Target, dihydroneopterin aldolase from Halobacteria: MPERNDLPSRPRTATMNESDDESEPADSTTATAPTTAETACFEAGIKFGTLYHQFAGTPVAPESAPSLARAMEASIENQPHCVDVTVDVRTDVLESELAGSAADYTELTGRFLEVEIVVNYEGREVVTQMAMEDGYPLMKVVSVSGRDADD

Starting antibody Fv (each chain numbered sequentially; H: heavy, L: light, target residues unprefixed): VH: QVQLVQSGAEVKKPGSSVKVSCKASGGTDENNRVSWVRQAPGQGLEYLGYIFEQFNSANYNEKFKGRVTITADKSTSTAYMELSSLRSEDTAVYYCARNDYNDENPNHRYQVWGQGTMVTVSS VL: DVVMTQSPLSLPVTLGQPASISCRSSQSLGNSLLANRMNWFQQRPGQSPRRLIYKRSNRDSGVPDRFSGSGSGTDFTLKISRVEAEDVGVYYCMQRPHSRRTFGQGTKLEIK

In silico complex, binder last:
């Protein structure tokens, strides 16, 4: 499939040029550039995705869980805009998993993790967290604060 | 290995501003942030805010928002803290601090502090 | 605002004996493992502060293993297993709930 042409950006609106003095609510169908806060949340989401996919499937046992958590933190904390990463690899959940098994380790998945990632993008600070909620390792934005950096 | 060197002591009049510098030598500069903390004579520590030097992206303790401005010049590895509308209760030693990683084991962390800058606000 | 309350404020200790410093947060955080990022600092006489413990229980590089941090919820503890002469100074806790960082009032450790 070849590249599609540029989308038409102006339905025949020649009759509705910038000359109208209208103060109607902003056109809800017109896309706008993302806000700094929206971009900051996206940055936080990228870091969550990187953390999860970089470490998911890693062998883990209760004895190795604390050092794995520190490695996960260090790996992501060095990335642009990352303020802080806090990881808890739940040893209580690992021990329950292994109690019914002959193995003394398992593979890291989201159900063993609690994570907080804080990002500051252009003056906006975003806090995101992941923990098990109703059987899911739920990732969510907890708060967005701060002010835009001046350009 | 990383060292933070702050600008010298200052004596200021009430209502004026002060700008303290914090220059880093050694270590890595990527994604490092500089925090600012002050300590009034005989008192404990009080947090002011931080900046990512590379992006000039700051965050402030709400208590000081509006009077504190934190900036950086990444080409010189220098962060700045400016406090405006000075009052006598702003007399304190002002510290910068930076988190870094051990060069031999990047998973090992340490924090470096500047030597402090005494700012005295008096008539 | 979050208030960090340290206990005791003055702690005289005999050389070689253990020491324990408590820090209590005025605000209970929901997910204490994720939201409680307790740090401990030491300030020796005439020196800049030095971080000892970050993220509740992790020692900064170069901090002796006689220092340990623990706690959960609102209650946190810094322990020194065997106090040495160089440990004289003021110790501060600091909690990082999101964008606010608040230090405790300090605990002065002295050798008897």
């Amino acid at each position: 499939m070849p590249e599609r042409n540029d989308l038409p950006s102006r339905p025949r609106t020649a009759t509705m040029n910038e000359s109208d003095d209208e103060s109607e609510p902003a056109d809800s169908t017109t896309a706008t550039a993302p806000t700094t806060a929206e971009t900051a949340c996206f940055e936080a989401g990228i870091k969550f995705g990187t953390l999860y996919h970089q470490f998911a499937g890693t062998p883990v046992a209760p004895e190795s869980a604390p050092s794995l958590a520190r490695a996960m933190e260090a790996s992501i904390e060095n990335q642009p805009h990352c303020v802080d990463v806090t990881v808890d690899v739940r040893t209580d959940v690992l021990e329950s998993e292994l109690a019914g098994s002959a193995a003394d380790y398992t593979e890291l998945t989201g159900r063993f993790l609690e994570v907080e990632i804080v990002v500051n993008y252009e003056g906006r600070e975003v806090v995101t967290q992941m923990a098990m909620e109703d059987g899911y390792p739920l990732m969510k934005v907890v708060s967005v604060s701060g002010r835009d950096a001046d350009d | 290995q990383v060292q933070l060197v702050q600008s010298g002591a200052e004596v200021k009049k009430p209502g004026s501003s002060v700008k303290v510098s914090c220059k880093a030598s050694g270590g890595t500069d990527e994604n490092n942030r500089v925090s600012w903390v002050r300590q009034a004579p005989g008192q404990g520590l009080e947090y002011l805010g931080y900046i990512f030097e590379q992006f000039n992206s700051a965050n402030y303790n709400e208590k000081f928002k509006g009077r504190v401005t934190i900036t950086a010049d990444k080409s010189t590895s220098t962060a700045y803290m400016e406090l405006s509308s000075l009052r006598s209760e702003d007399t304190a030693v002002y510290y910068c601090a930076r988190n870094d990683y051990n060069d031999e084991n990047p998973n090992h962390r340490y924090q470096v502090w500047g030597q402090g800058t005494m700012v005295t606000v008096s008539s | 605002d979050v208030v960090m309350t340290q206990s005791p404020l003055s702690l005289p200790v005999t050389l070689g004996q253990p020491a324990s410093i408590s820090c209590r947060s005025s605000q209970s955080l929901g997910n204490s493992l994720l939201a409680n990022r307790m740090n401990w600092f030491q300030q020796r006489p005439g020196q800049s502060p030095r971080r000892l413990i970050y993220k509740r229980s992790n020692r900064d590089s170069g901090v002796p293993d006689r220092f340990s941090g623990s706690g959960s919820g609102t209650d946190f503890t810094l322990k020194i297993s065997r106090v040495e002469a160089e440990d004289v100074g003021v110790y501060y806790c600091m909690q990082r709930p999101h964008s606010r960082r608040t230090f405790g009032q300090g605990t002065k450790l002295e050798i008897k």

All structures and binding outcomes were computed, and none was tested by experiment.

The first mutant combined N to M at position H:59, Y to T at H:101, R to I at H:109 and R to H at L:101. H:Y101 had hydrogen-bonded to E77 and H:R109 had salt-bridged E73 and E77; the others only grazed the target. The result was no real shift in predicted binding, so the start remained the parent. Those bonds vanished, but the pose moved and H:M59 packed against G123, E125 and G146, perhaps compensating.

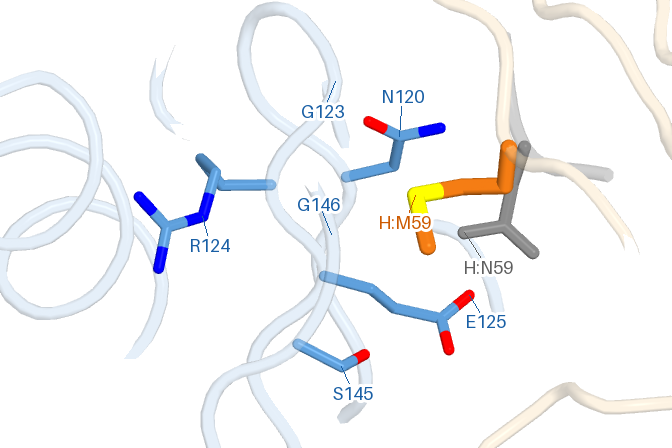
N (gray) to M (orange) at H:59, with target residues including G123, E125 and G146 in blue. The close-ups each come from a single predicted structure, whose polar contacts are dashed; some don't hold up in repeat predictions, and the text doesn't count them.

Next came Y to K at H:50, R to H at H:109, L to K at L:34 and K to Y at L:55. H:Y50 had hydrogen-bonded to N120 and E125, L:L34 had covered E114 to E116, and both basic residues had paired with E73 and E77. These swaps left the modelled hold far looser than the parent's. No reliable pose emerged, though removing two partners of the acidic patch plausibly contributed.

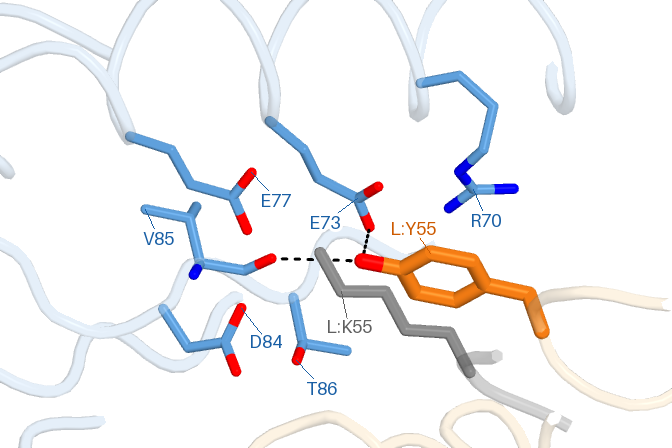
K to Y at L:55, with E73, E77 and D84.

F to Y at H:55, N to K at H:99 and R to N at L:37 followed. H:F55 had rested on P80 and H81, H:N99 had lacked steady contact, and L:R37 had salt-bridged E116. Predicted affinity improved, and this became the parent. H:Y55 kept the packing, H:K99 brushed V83, and the smaller, neutral L:N37 hydrogen-bonded to T86. No swap could be credited alone.

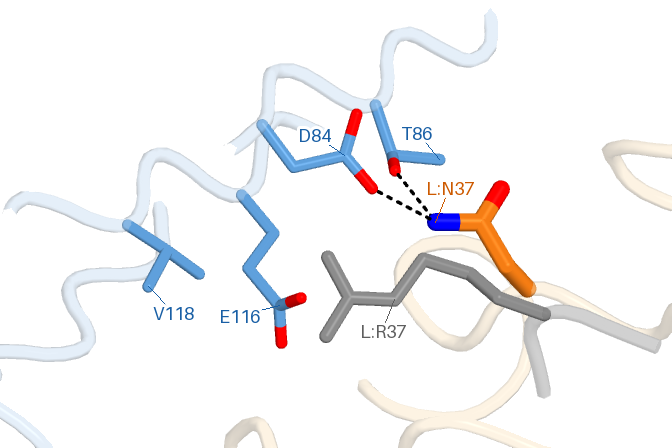
R to N at L:37, with T86 and E116.

S to R at L:99 and R to Y at L:101 replaced a serine bonded to E125 and an arginine grazing V83. Computed affinity declined from the parent's. L:R99 bonded to S145 instead, suggesting a poor fit beside E125, and L:Y101 found no partner.

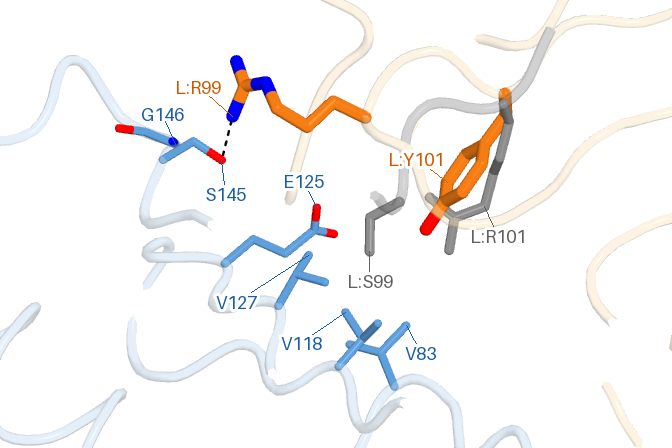
S to R at L:99 and R to Y at L:101, with V83, E125 and S145.

Y to L at H:50, F to E at H:52 and N to E at L:37 changed two rings covering V83 and N120, plus the T86 partner. The mutant was predicted to be strongly affinity-reducing. L:E37 sat near D84 and E116, probably repelled, while H:L50 lost tyrosine's hydrogen bonds and H:E52 traded packing for a bond to the H81 backbone.

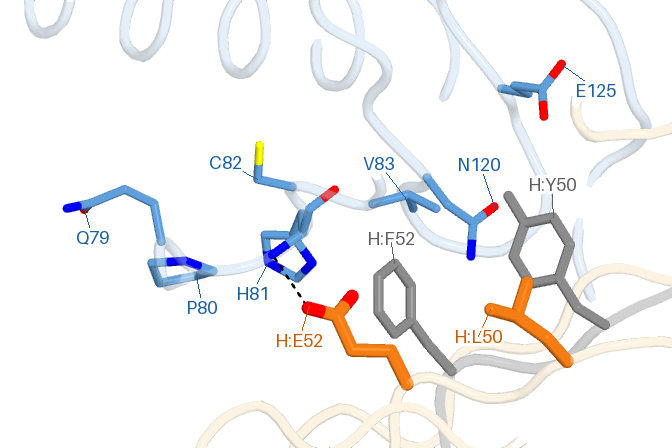
Y to L at H:50 and F to E at H:52, with H81, V83, N120 and E125.

Another mutant carried A to R at H:58, R to I at H:109, N to D at L:31 and S to D at L:32. H:R109 had bridged E73 and E77, L:N31 had touched E114, and the others had little contact. A steep decline in predicted binding followed, without a trustworthy pose. Since H:I109 had been tolerated earlier, added acid near E114 was a possible cause.

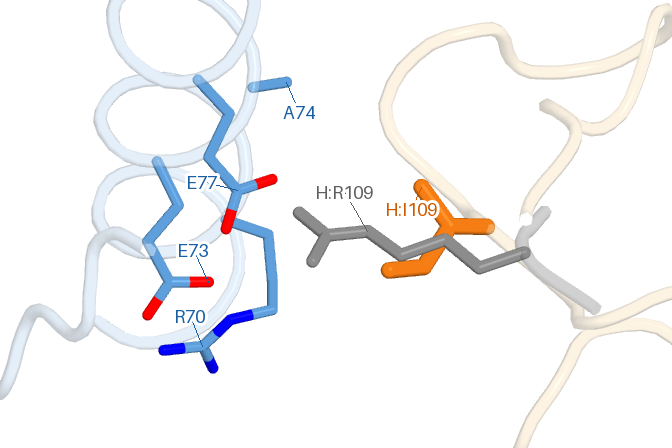
R to I at H:109, with R70, E73 and E77.

Y to F at H:50, S to A at H:57, R to G at H:109 and N to V at L:31 altered the partners of N120 and E125, the E122 backbone, E73 and E77, and E114, respectively. The expected hold was much looser. The model could not place the binder reliably; losing several polar groups together may have been responsible.

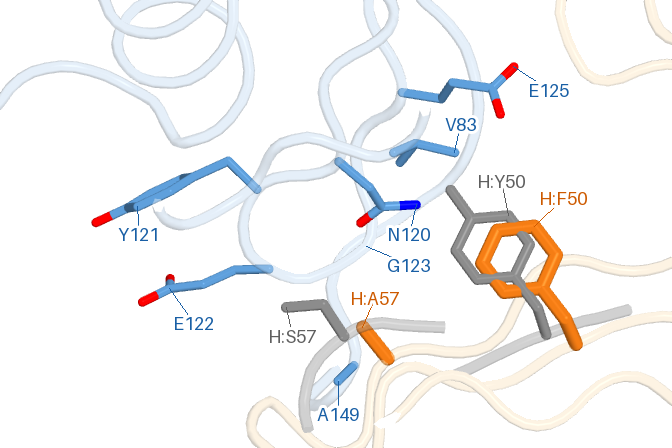
Y to F at H:50 and S to A at H:57, with N120, E122 and E125.

A to E at H:58 and L to M at L:34 replaced an alanine skimming N120 and G123 and a leucine by then without stable contact. Predicted affinity was essentially unaltered, and the parent stayed. H:E58 salt-bridged R147, but H:P106 left A74, possibly cancelling any gain.

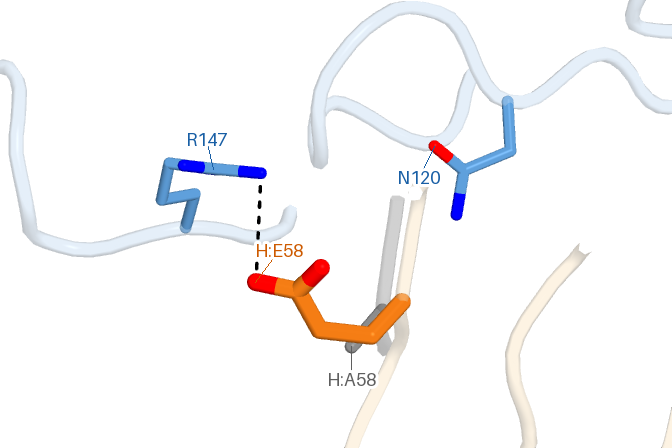
A to E at H:58, with N120 and R147.

Then came Y to F at H:55, N to D at L:31, N to L at L:37 and R to Q at L:100. H:Y55 had contacted P80 and H81, L:N31 had met E114, and L:N37 had bonded to T86; L:R100 had no partner. Modelled affinity fell below the parent's. H:F55 packed as before, so the likelier costs were L:D31 leaving E114 and L:L37 touching T86 without a hydrogen bond.

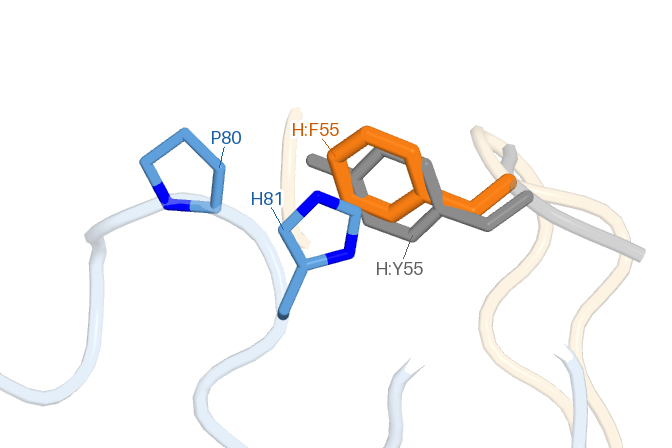
Y to F at H:55, with P80 and H81.

R to S at H:33, R to Q at H:109, S to D at L:99 and R to G at L:101 were combined. The first three had bonded to the V83 backbone, E73 and E77, and E125, respectively; L:R101 had grazed V83. The prediction classed this as affinity-reducing. H:S33 lost contact, H:Q109 managed only a hydrogen bond to E77, and L:D99 faced E125, suggesting poorer charge matching.

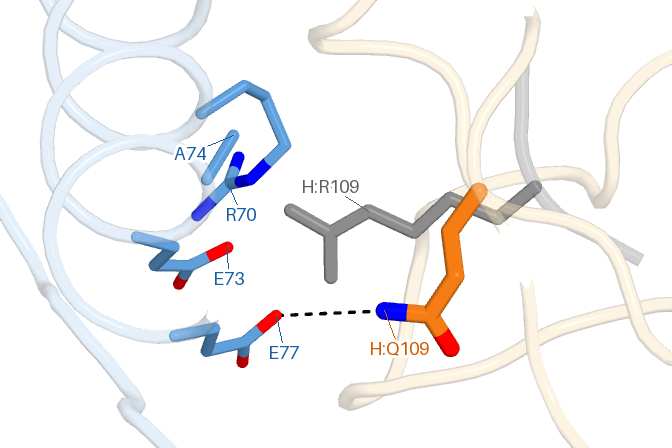
R to Q at H:109, with E73 and E77.

R to Y at H:33 and R to S at H:109 changed just the arginines that had held V83 and the E73/E77 pair. This brought a decline in computed binding. H:Y33 still lay against V83 without the backbone bond, and H:S109 was probably too short to reach the glutamates.

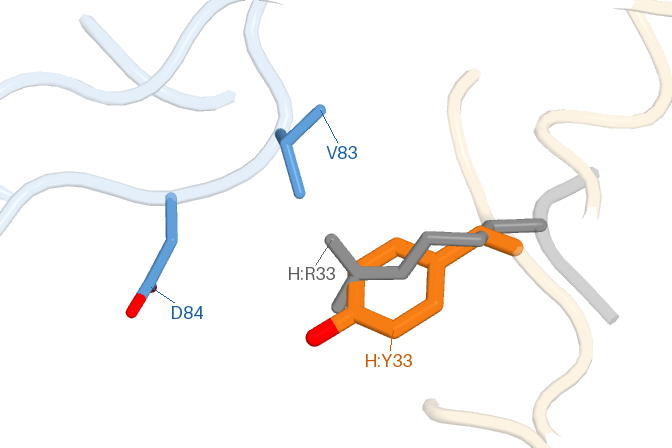
R to Y at H:33, with V83 and D84.

R to V at H:33, Y to I at H:101 and S to A at L:99 replaced hydrogen-bond donors to V83, E77 and E125. The predicted hold stayed about as it was, and the parent was kept. All three bonds disappeared, perhaps offset by a new salt bridge from L:R101 to E125. H:R33 thus seemed replaceable here.

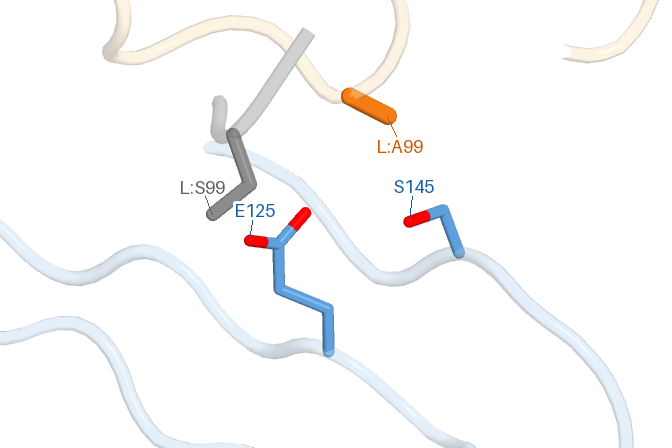
S to A at L:99, with E125 and S145, the old binder overlaid on the new pose.

N to R at H:32 and F to L at H:52 changed an unengaged asparagine and a ring spanning H81, C82, V83 and N120. Expected affinity improved, making this the parent. H:L52 kept all but N120, against which H:S57 now packed, while H:R32 made no lasting contact. The contacts did not clearly explain the gain.

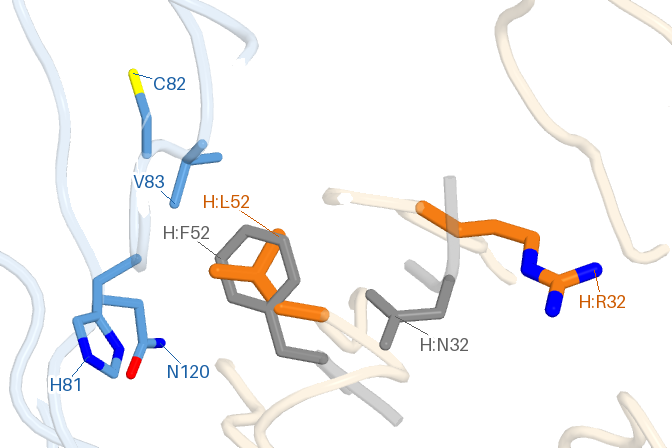
N to R at H:32 and F to L at H:52, with H81, C82, V83 and N120.

S to R at L:32, N to M at L:36, R to L at L:56 and H to L at L:98 followed. L:S32 had brushed E114 and L:H98 had rested on V142; the others were unengaged. Predicted affinity rose over the parent's, and the swaps were carried forward. L:R32 salt-bridged D88 despite nearby R90, L:M36 packed against T86 and D88, and L:L98 retained V142. The broader light-chain footprint probably helped.

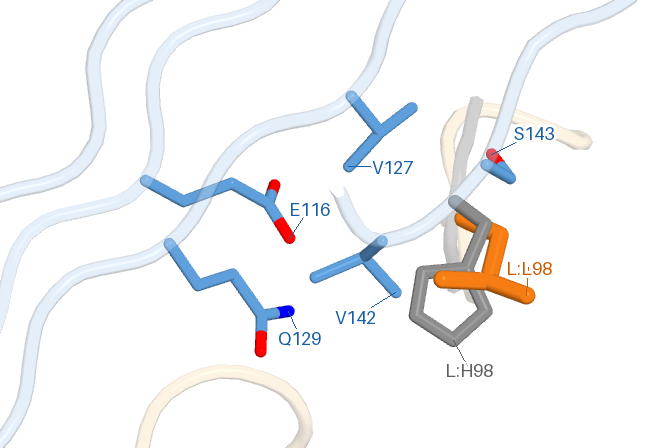
H to L at L:98, with V127, Q129 and V142.

Y to F at both H:50 and H:101 accompanied N to S at H:107 and L to N at L:98. The tyrosines had bonded to N120, E125 and E77, H:N107 had touched S67 and R70, and L:L98 had covered V142. The mutant was modelled as strongly affinity-reducing. Both rings still packed but lost their bonds, and the S67 and V142 contacts went. Because H:Y101 had been replaceable before, the H:50 hydroxyl seemed the more important of the two.

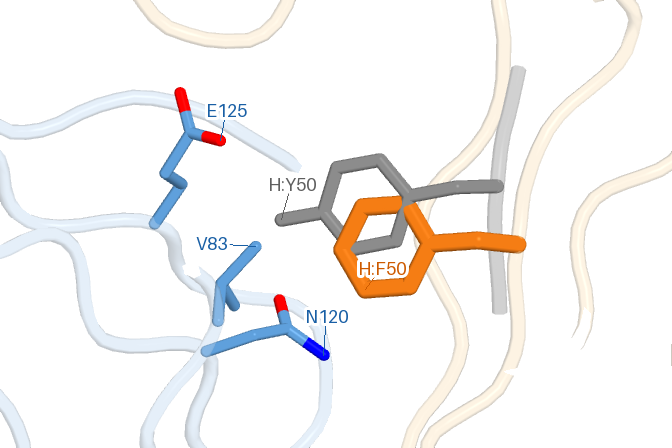
Y to F at H:50, with V83, N120 and E125.

The best design, predicted to bind far better than the start, carried the swapped-in H:R32, H:L52, H:Y55, H:K99, L:R32, L:M36, L:N37, L:L56 and L:L98: VH: QVQLVQSGAEVKKPGSSVKVSCKASGGTDENRRVSWVRQAPGQGLEYLGYILEQYNSANYNEKFKGRVTITADKSTSTAYMELSSLRSEDTAVYYCARKDYNDENPNHRYQVWGQGTMVTVSS VL: DVVMTQSPLSLPVTLGQPASISCRSSQSLGNRLLAMNMNWFQQRPGQSPRRLIYKLSNRDSGVPDRFSGSGSGTDFTLKISRVEAEDVGVYYCMQRPLSRRTFGQGTKLEIK

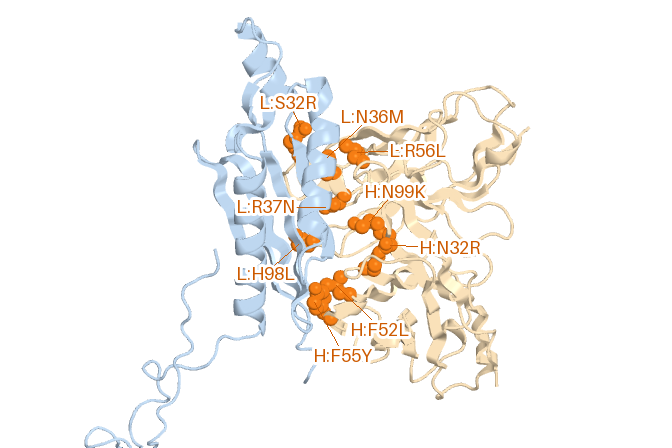
The final complex, target pale blue and binder pale orange, with changed side chains as orange spheres.

The predictions favored basic side chains facing the acidic patch of E73, E77 and D84, supplied by H:R33, H:K99, H:R109, L:K55 and L:R96, although losing H:R33 or H:R109 was each tolerated once. They favored tyrosine at H:50, its ring on V83 and its hydroxyl bonding to N120 and E125: every mutant lacking it fared far worse, though none changed it alone. Leucine at H:52 and an aromatic ring at H:55 suited the stretch from P80 to V83.

On the light chain, the preferred combination placed arginine at L:32 beside D88, methionine at L:36 and a neutral amide at L:37 against T86, and leucine at L:98 on V142. The predictions argued against acidic side chains near D84, E114, E116 or E125, and against removing several polar anchors without replacement contacts.